An antibody Fv against an EF-hand protein: a walk through its variants

The target is an EF-hand domain-containing protein from bacteria, possibly one domain of a longer chain. EF-hands are helix-loop-helix motifs that often bind calcium. The binder is an antibody Fv, made of a heavy-chain domain (VH) and a light-chain domain (VL). Every structure and every binding outcome described here was computed, not measured at the bench.

Target sequence: MPELDQDQIEEMKESFDYFDTDKNGQIDFNEFVQFMGVLDSEMSNEEMEVGFDIIDSDNNGAIDFDEFMDWWSEL
Starting design, VH and then VL: VH: QVQLVQSGAEVKKPGSSVKVSCKASGGSVRFNAFSWVRQAPGQGLEWMGGIVIILGATNYAQKFQGRVTITADESTSTAYMELSSLRSEDTAVYYCARTFQGRTIILFLYWGRGTLVTVSS VL: DIQMTQSPSTLSASVGDRVTITCRASEGKNNLLAWYQQKPGKAPKLLIYKDSKLFSGVPSRFSGSRSGTEFTLTISSLQPDDFATYYCQQSWKEPPTFGGGTKVEIK

Folding the sequences together gives this model.
């Protein structure tokens, strides 16, 4: 996993926040699909569902930026 | 719908090598990993190793370290597994599988139909 | 490596039975266990991930649960399509490891 500098982390946070349309600090599954599209993931719907469920470590039906970054660091 | 198409069955002599291919159609290649899992006749499942495509990173089960090489060609969406110094114990069906991304989290979402490799003298 | 001890190795059952298959992990308290179904001559298929989440297209008669390091796959009412071998797989620590399998046979 490549290490991100502070500017790259801020850019990723801004992108994440763009898809957090209700501004609650979290994105739901549909917003996650759109966010991963910006990252050019080309994941299938089934892969998106599994990925979302695994990233959602506290099982609250949404993911926050910390959960996303935890997954990203394990790549 | 993601499909994994594997190369055909092979019969090999002890001491030789085999290279099995696995081509993905549909779904993402960039953020996915490919794993190789084998199953000897009448036996269970055994993970051999995998590759995370975007990173070019490979990992191998300790049992196969030094005998297995896993590669991928992102432009053709194809992963390869080569097993050298074949023994009769290597007779098995070799499956490729698409895994959820992450080196420490390995989950096999889609499987190829398998490639039978028979090692006999 | 994490050893997965799966039981029973073989189970005879009739259509309509409730079937329970158990896996025990040698260590860890993670909730990333997967279950696979495999029919003769075919590749495994993912049924359940993250202990209890159904993969797409899997019938609701399949369920998974966890208590500590013990994981359970339950088929609430066995159907003819469910006669197969089932494998658990821990996905939380490299290398991923599988249980020895449980063959579910017609009684």
């Amino acid at each position: 996993m490549p290490e991100l500098d502070q500017d790259q982390i801020e850019e990723m946070k801004e992108s994440f926040d763009y898809f957090d349309t209700d501004k609650n600090g979290q994105i739901d599954f549909n917003e996650f699909v759109q966010f991963m599209g910006v990252l050019d993931s080309e994941m299938s719907n089934e892969e998106m569902e599994v990925g979302f469920d695994i990233i959602d470590s506290d099982n609250n039906g949404a993911i926050d930026f910390d959960e996303f970054m935890d997954w990203w660091s394990e790549l | 719908q993601v499909q994994l198409v594997q190369s055909g069955a092979e019969v090999k002599k002890p001491g030789s090598s085999v290279k099995v291919s696995c081509k993905a159609s549909g779904g993402s290649v960039r953020f996915n990993a490919f794993s190789w899992v084998r199953q000897a006749p009448g036996q269970g499942l055994e993970w051999m190793g995998g590759i995370v495509i975007i990173l070019g990173a490979t990992n191998y089960a300790q049992k196969f370290q030094g005998r297995v090489t896993i590669t991928a060609d992102e432009s053709t969406s194809t992963a390869y597994m080569e097993l050298s110094s074949l023994r009769s114990e290597d007779t098995a069906v070799y499956y490729c599988a698409r895994t959820f991304q992450g080196r420490t989290i390995i989950l096999f979402l889609y499987w190829g139909r398998g490639t039978l490799v028979t090692v006999s003298s | 490596d994490i050893q997965m001890t799966q039981s029973p190795s073989t189970l005879s059952a009739s259509v309509g039975d409730r079937v329970t298959i158990t896996c025990r992990a040698s260590e860890g308290k993670n909730n990333l266990l997967a279950w696979y179904q495999q029919k003769p001559g075919k590749a495994p298929k993912l049924l359940i991930y993250k202990d209890s989440k159904l993969f797409s297209g899997v019938p609701s008669r399949f369920s998974g649960s966890r208590s500590g390091t013990e994981f359970t796959l339950t088929i609430s009412s066995l159907q003819p399509d469910d006669f197969a071998t089932y494998y658990c797989q821990q996905s939380w620590k490299e290398p991923p490891t599988f249980g020895g399998g449980t063959k579910v046979e017609i009684k």

Residues are numbered sequentially along each chain, not by an antibody scheme.

The target's site combines acid with grease. One helix supplies E46, E47, E49, V50, G51, D53, I54 and I55, and a second supplies D70, W71, W72, S73 and E74. Around them lie the loop from D40 to S44, the chain start at M1 and P2, and D56, N59 and L75. A binder therefore meets many negative charges interleaved with hydrophobic patches.

In the starting model, VH R98 formed a salt bridge with target E47, VH F100 sat against G51, I54 and W71, and VH L109 covered E47 and V50. On the light chain, VL Y49 and VL K50 both reached D53. Each variant below was built on the incumbent, meaning the best design so far.

1. The first variant carried R30M in VH and Y49S in VL. VH R30, in CDR-H1, made only slight contact with target D40, while VL Y49, a framework residue, lay against V50 and D53 and hydrogen-bonded to D53. Once both substitutions were in the sequence, affinity was predicted to be lower, so the incumbent stayed. Neither new side chain could be placed reliably. A likely reason is that serine is too small to replace tyrosine's contacts, though the pair was not separated.

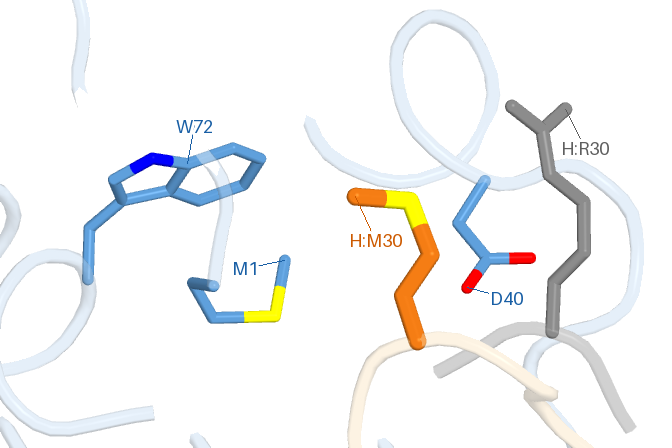
Close-up of VH R30M with target residues M1, D40 and W72 in blue, the old side chain in gray and the new one in orange. These views use one predicted model apiece and draw its polar contacts as dashes; the text goes by what most predictions agree on, which may be fewer bonds.

2. Next came L55G, R98H and T104P in VH, with Y49L in VL. VH L55 (CDR-H2) touched target L75, VH R98 (CDR-H3) held its salt bridge with E47, VH T104 (CDR-H3) hydrogen-bonded to E74, and VL Y49 contacted V50 and D53. When evaluated, this binder was predicted to bind far more weakly than the incumbent, which was kept. No dependable new contacts could be modelled. Leucine cannot form tyrosine's side-chain hydrogen bond, which may have contributed, but four changes came together and none can be blamed alone.

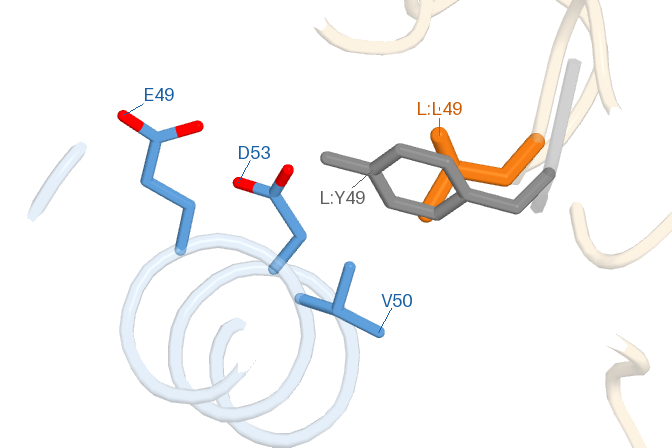
Close-up of VL Y49L with target residues E49, V50 and D53.

3. This variant paired R98Y with F100V, both in CDR-H3 of VH. R98 was the partner of target E47, and F100 filled the space beside G51, I54 and W71. The two substitutions were predicted to render the binder far less potent at binding the target, and the incumbent was unchanged. The new residues had no reliable placement. Tyrosine lacks arginine's positive charge, so losing the attraction to E47 is a probable cause, with the smaller valine a possible second one.

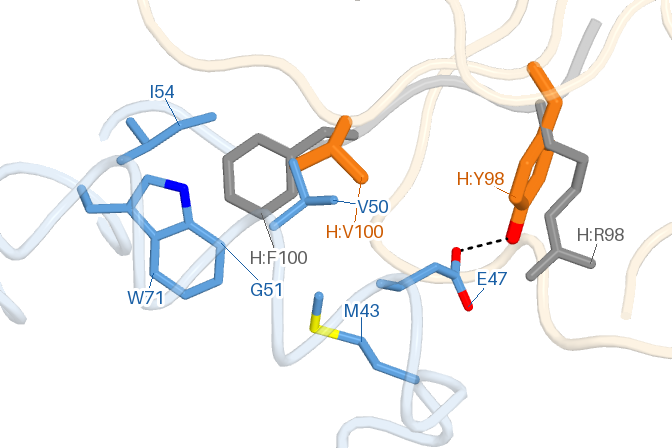
Close-up of VH R98Y and F100V with target residues M43, E47, V50, G51, I54 and W71.

4. Two CDR-H2 substitutions in VH followed, V52I and L55R. V52 had no lasting contact with the target, and L55 rested on target L75. With both in the sequence, affinity was predicted to be higher, and this variant became the incumbent. I52 now met L75, while R55 reached M1 and P2. The inference is that the slightly larger isoleucine took over the hydrophobic contact at L75, leaving position 55 free to touch new ground. The two effects were not separated.

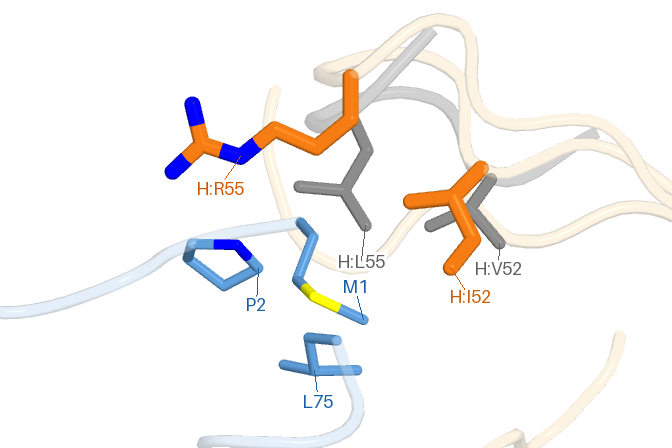
Close-up of VH V52I and L55R with target residues M1, P2 and L75.

5. L107T and Y110K, both in CDR-H3 of VH, were tried together. L107 grazed target V50, whereas Y110 hydrogen-bonded to S44 and E46 and lay on E47. When evaluated, this binder was predicted to bind more weakly than the incumbent, so neither substitution was carried forward. T107 brushed V50 and I54, and K110 kept only a light touch on E47, although F31 and F100 of VH gained contacts with L39 and I55. Threonine is smaller and more polar than leucine, which may suit this hydrophobic spot less well.

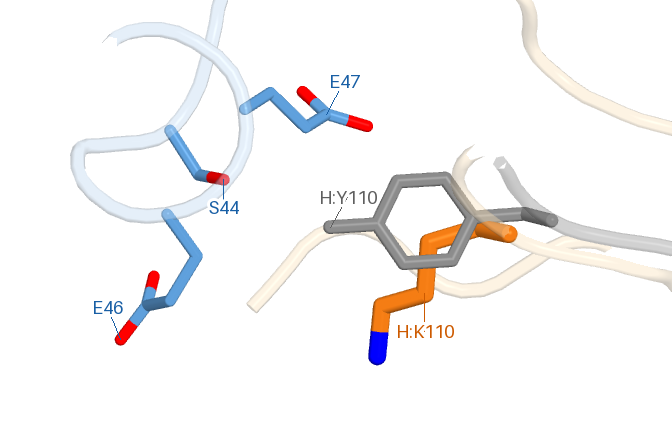
Close-up of VH Y110K with target residues S44, E46 and E47.

6. Four substitutions came next: S28N, F31Y and R98L in VH, and S56P in VL. VH S28 (CDR-H1) touched target E42, and VH F31 (CDR-H1) spread over M36, S41, M43, W71, W72 and L75. VH R98 was paired with E47, and VL S56 (CDR-L2) contacted E46. Together they were predicted to render the binder far less potent at binding the target, and the incumbent remained. No new contacts could be trusted. Uncharged leucine cannot keep the salt bridge to E47, a plausible part of the loss.

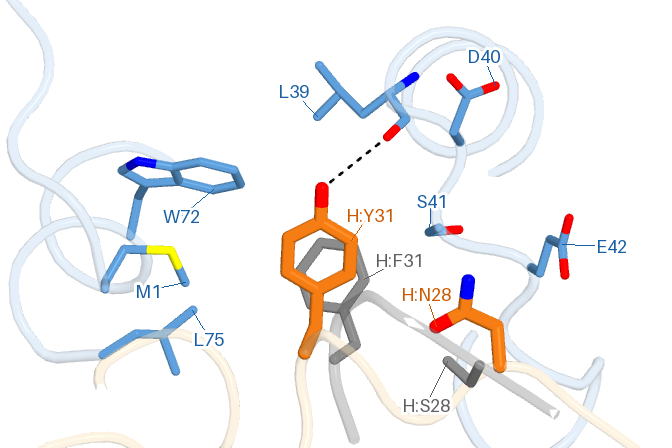
Close-up of VH S28N and F31Y with target residues M1, L39, D40, S41, E42, W72 and L75.

7. This variant combined V29S, F31T and I105T in VH with K29N in VL. VH V29 (CDR-H1) just grazed target E42, VH F31 had its broad hydrophobic contacts, VH I105 (CDR-H3) lay on I54, and VL K29 (CDR-L1) made no steady contact. With all four in place, affinity was predicted to be higher, and they became part of the incumbent. S29 hydrogen-bonded to D40 and met E42 and M43. T31 also hydrogen-bonded to D40 while keeping W71, W72 and L75. T105 still touched I54, and N29 of VL touched nothing steadily. Small polar side chains probably suit the loop around D40, though the credit belongs to the group.

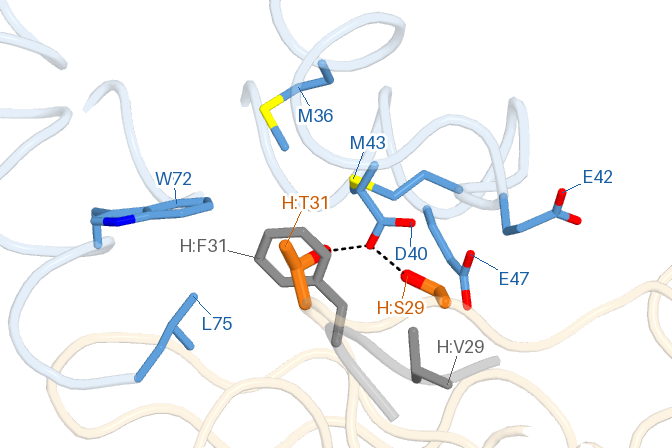
Close-up of VH V29S and F31T with target residues M36, D40, E42, M43, E47, W72 and L75.

8. S29A, T31K and N32L in VH were joined by Y49L in VL. In the incumbent, S29 and T31 both hydrogen-bonded to target D40, N32 (CDR-H1) did so to E47, and VL Y49 did so to D53. When evaluated, this binder was predicted to bind far more weakly than the incumbent, which was retained. The new contacts could not be modelled with confidence. Alanine and leucine cannot form side-chain hydrogen bonds, so the loss of several polar contacts at once is a reasonable explanation.

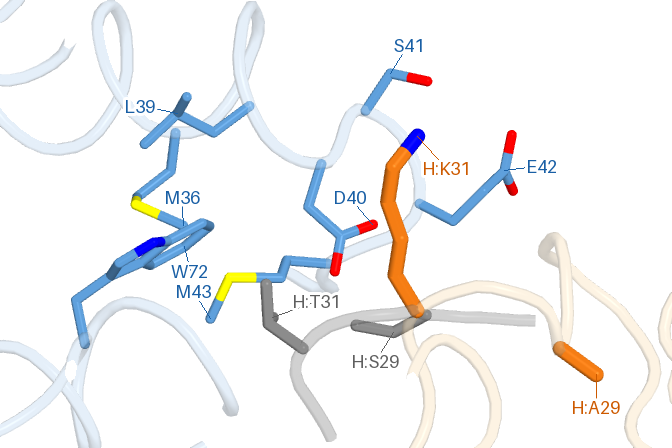
Close-up of VH S29A and T31K, with the variant laid onto the earlier design's pose and target residues M36, L39, D40, S41, E42, M43 and W72.

9. Here S29L in CDR-H1 was paired with G102D in CDR-H3, both in VH. S29 hydrogen-bonded to target D40 and contacted E42 and M43, while G102 only skimmed W71. The pair was predicted to render the binder less potent at binding the target, and the incumbent stood. L29 found no steady partner, and T31 exchanged its bonds with D40 for one to the backbone of S41. D102 came lightly against I54, W71 and E74. Placing a negative charge near acidic E74 was probably unfavorable.

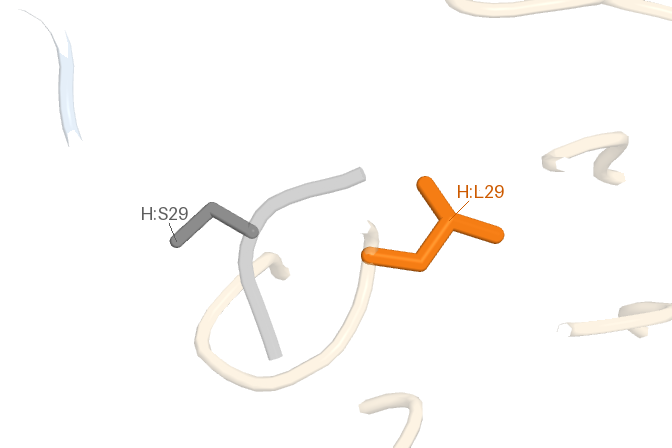
Close-up of VH S29L, with the old binder laid onto the new pose and no target residue close enough to be drawn.

10. R103W in CDR-H3 of VH was tested with K53T in CDR-L2 of VL. Each old residue held a salt bridge, R103 with target E74 and K53 with D53. With both substitutions present, affinity was predicted to be lower, so the incumbent stayed in place. W103 still lay against E74, but T53 scarcely met D53, and VH L107 lost its contact with I54. Both substitutions removed a positive charge facing an acid, which fits the decline without showing which mattered more.

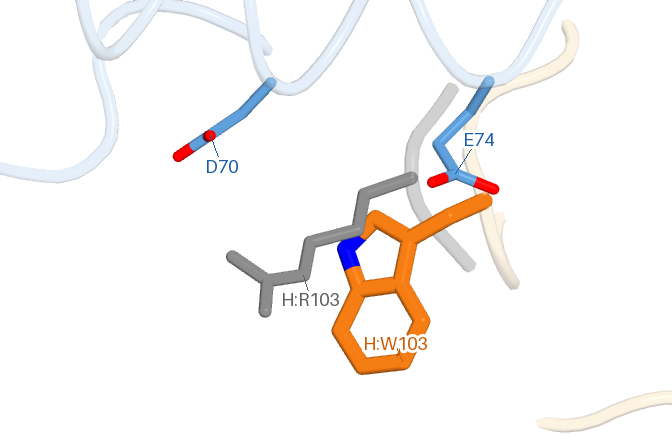
Close-up of VH R103W with target residues D70 and E74.

11. Two VH substitutions followed, I54A in CDR-H2 and G102L in CDR-H3. VH I54 touched target L75, and G102 made only slight contact with W71. When evaluated, this binder was predicted to bind more strongly than the incumbent, and it took over that role. A54 had no steady contact, but L102 met target I54, I55, D70 and W71. VH F100 also gained I55, and S29 now hydrogen-bonded to the backbone of S41 instead of to D40. A greasy side chain beside I54, I55 and W71 is the likely benefit, though I54A was not tested apart.

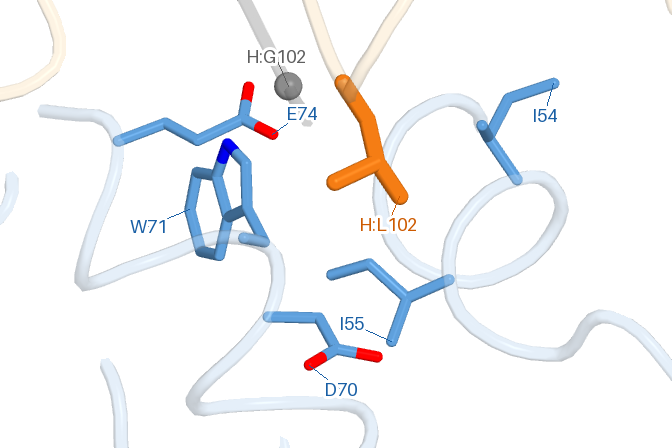
Close-up of VH G102L with target residues I54, I55, D70, W71 and E74.

12. S28Y in CDR-H1 and L109E in CDR-H3, both in VH, made up this variant. S28 scarcely met target E42, while L109 covered E47 and V50. The pair was predicted to render the binder far less potent at binding the target, and the incumbent was kept. Y28 made no more of E42 than serine had. E109 remained beside E47 and V50, and contacts from F100 and L102 to I54 and I55 were lost. Repulsion between two negative charges, E109 and target E47, is the probable reason.

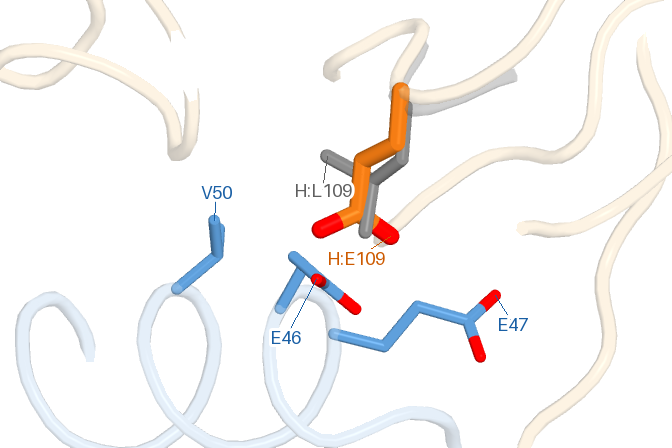
Close-up of VH L109E with target residues E46, E47 and V50.

13. This variant brought F100W and R103K in VH together with L32T and F55Y in VL. VH F100 contacted target G51, I54, I55 and W71. VH R103 had a salt bridge with D70 and a backbone hydrogen bond to E74. VL L32 (CDR-L1) brushed I54, and VL F55 (CDR-L2) lay on E46 and V50. With these in the sequence, affinity was predicted to be far lower, and the incumbent did not change. W100 lost I55, K103 kept only the salt bridge, T32 lost its light contact and Y55 kept only V50. The losses were small and scattered, and they do not single out a cause.

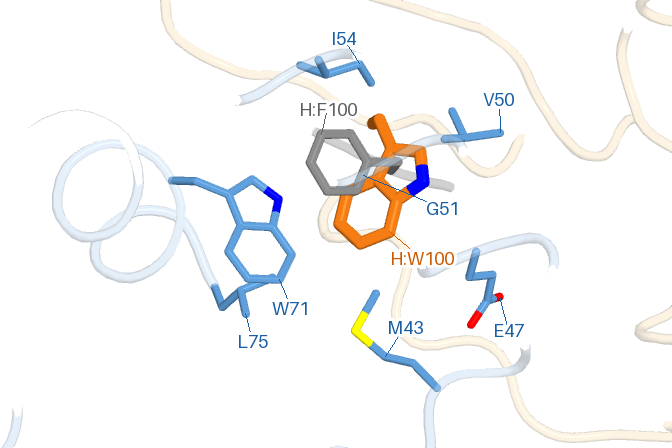
Close-up of VH F100W with target residues M43, E47, V50, G51, I54, W71 and L75.

14. R98K and Y110Q, both in CDR-H3 of VH, were tried next. R98 held its salt bridge with target E47, and Y110 hydrogen-bonded to S44 and E46 while resting on E47. When evaluated, this binder was predicted to bind about as strongly as the incumbent, which was therefore retained. K98 preserved the salt bridge, while Q110 only grazed E47. Lysine carries the same positive charge as arginine, which probably explains why position 98 coped. Losing the tyrosine's contacts had no visible cost in this pairing.

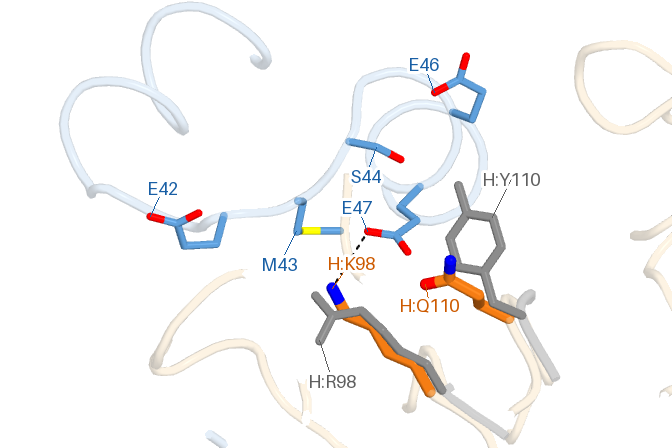
Close-up of VH R98K and Y110Q with target residues E42, M43, S44, E46 and E47.

15. R30I, N32L and Q101Y in VH were combined with P96A in VL. VH R30 lay on target W72, VH Q101 (CDR-H3) lightly touched W71 and E74, and neither VH N32 nor VL P96 (CDR-L3) had a steady contact. The set was predicted to render the binder far less potent at binding the target, leaving the incumbent as it was. I30 touched nothing steadily, L32 only grazed E47, and T31 lost both W71 and W72. Removing arginine's charge from this acidic surface may have hurt, but the cause was not isolated.

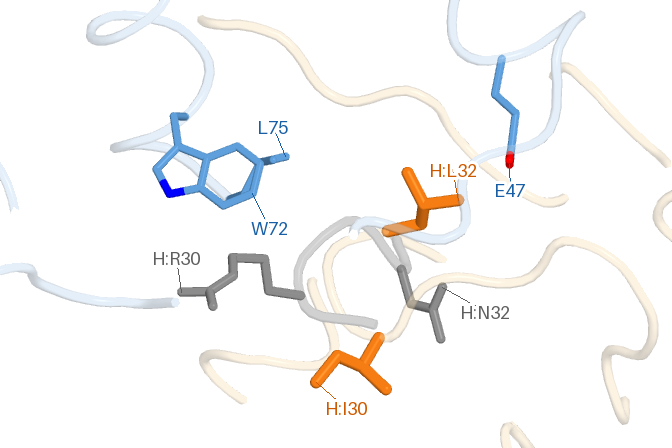
Close-up of VH R30I and N32L with target residues E47, W72 and L75.

16. I52L, L107F and Y110G in VH were joined by K50R in VL. VH I52 met target L75, VH L107 lay on I54, and VH Y110 contacted S44, E46 and E47. VL K50 (CDR-L2) hydrogen-bonded to N59 and to the backbones of D53 and D56. With all four present, affinity was predicted to be far lower, and none was carried forward. The new side chains had no reliable placement, so the contacts cannot explain the size of the drop.

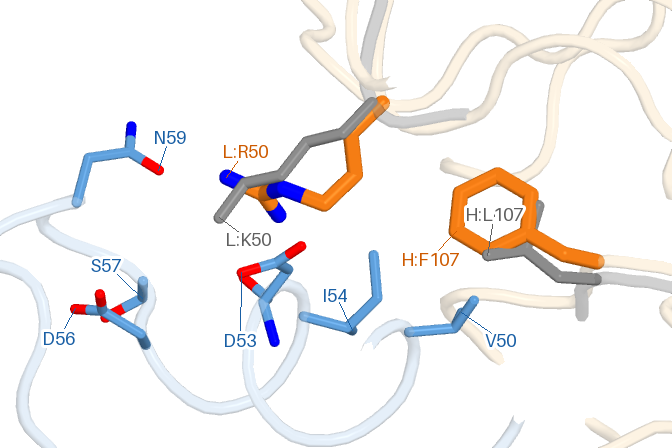
Close-up of VH L107F and VL K50R, with the variant laid onto the earlier design's pose and target residues V50, D53, I54, D56, S57 and N59.

17. R30I returned, this time with F108M in CDR-H3 of VH. R30 lay on target W72, and F108 had no steady contact with the target. When evaluated, this binder was predicted to bind far more weakly than the incumbent, which was kept. I30 and M108 both lacked steady contacts, and nearby S29 and T31 lost several of theirs, including those with E42 and W71. Isoleucine carries no positive charge, which may matter here, but the contacts do not reveal what F108M contributed.

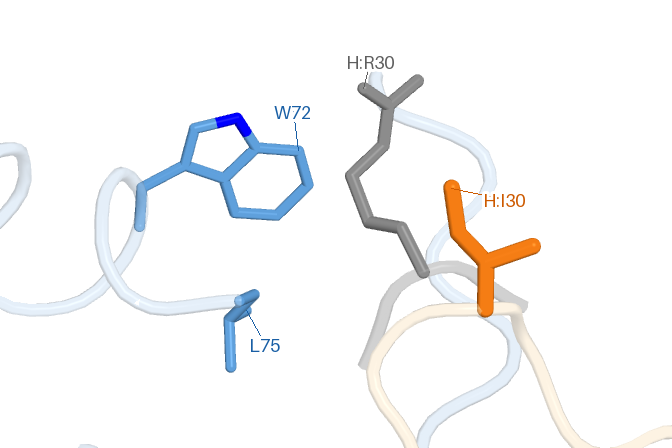
Close-up of VH R30I with target residues W72 and L75.

18. The last variant placed S28K beside S29H in CDR-H1 of VH. S28 just touched target E42, while S29 contacted E42 and hydrogen-bonded to the backbone of S41. The pair was predicted to render the binder far less potent at binding the target, so the incumbent remained. K28 and H29 each made only slight contact with E42, and T31 lost W71 and W72. Histidine is much bulkier than serine and may fit this spot poorly. A positive charge at position 28 brought no visible gain.

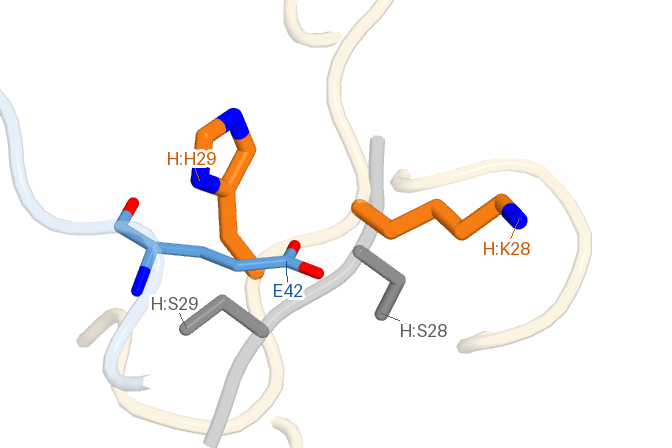
Close-up of VH S28K and S29H, with the old binder laid onto the new pose and target residue E42.

The overall best was thus the variant that introduced I54A and G102L. It also carries V29S, F31T, V52I, L55R and I105T in VH, and K29N in VL. It was predicted to bind far more strongly than the starting design, with moderate confidence in its modelled interface.

Final design, VH and then VL: VH: QVQLVQSGAEVKKPGSSVKVSCKASGGSSRTNAFSWVRQAPGQGLEWMGGIIIARGATNYAQKFQGRVTITADESTSTAYMELSSLRSEDTAVYYCARTFQLRTTILFLYWGRGTLVTVSS VL: DIQMTQSPSTLSASVGDRVTITCRASEGNNNLLAWYQQKPGKAPKLLIYKDSKLFSGVPSRFSGSRSGTEFTLTISSLQPDDFATYYCQQSWKEPPTFGGGTKVEIK

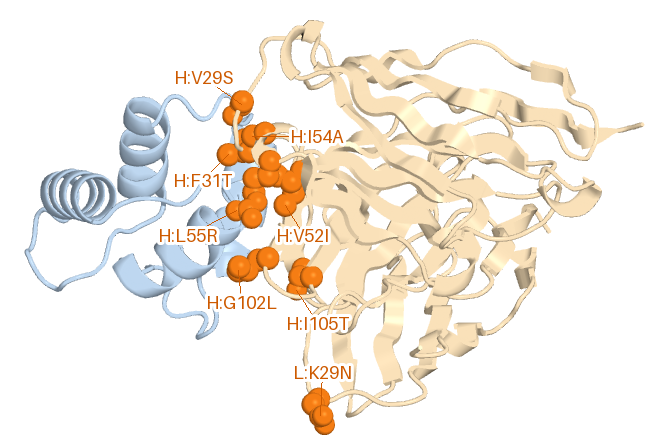
The whole final complex, with the target in pale blue, the binder in pale orange and the side chains that differ from the start as orange spheres.

What this target wants from a binder, as far as the predictions go, is positive charge facing its acids and hydrophobic side chains over its greasy patches. VH 98 is the clearest case: lysine was tolerated in place of arginine, while every variant with a histidine, tyrosine or leucine there fared far worse, always alongside other changes. The predictions also favor keeping arginine at VH 103 and lysine at VL 53, opposite D70, E74 and D53, and arginine at VH 30.

In the middle of the site, they favor phenylalanine at VH 100, since variants with valine or tryptophan both lost heavily. Leucine is favored at VH 102 and VH 109, and an acid at either position is best avoided. Isoleucine at VH 52 serves the hydrophobic contact with L75.

Near the D40 to E42 loop, small polar residues are favored: serine at VH 29 and threonine at VH 31. Variants with alanine, leucine or histidine at 29 all did worse. On the light chain, tyrosine at position 49 looks worth keeping for its contacts with V50 and D53. VH 110 seems more forgiving, since glutamine was tolerated there alongside R98K. Most of these lessons come from substitutions made together, so they are best treated as starting hypotheses for single-substitution tests.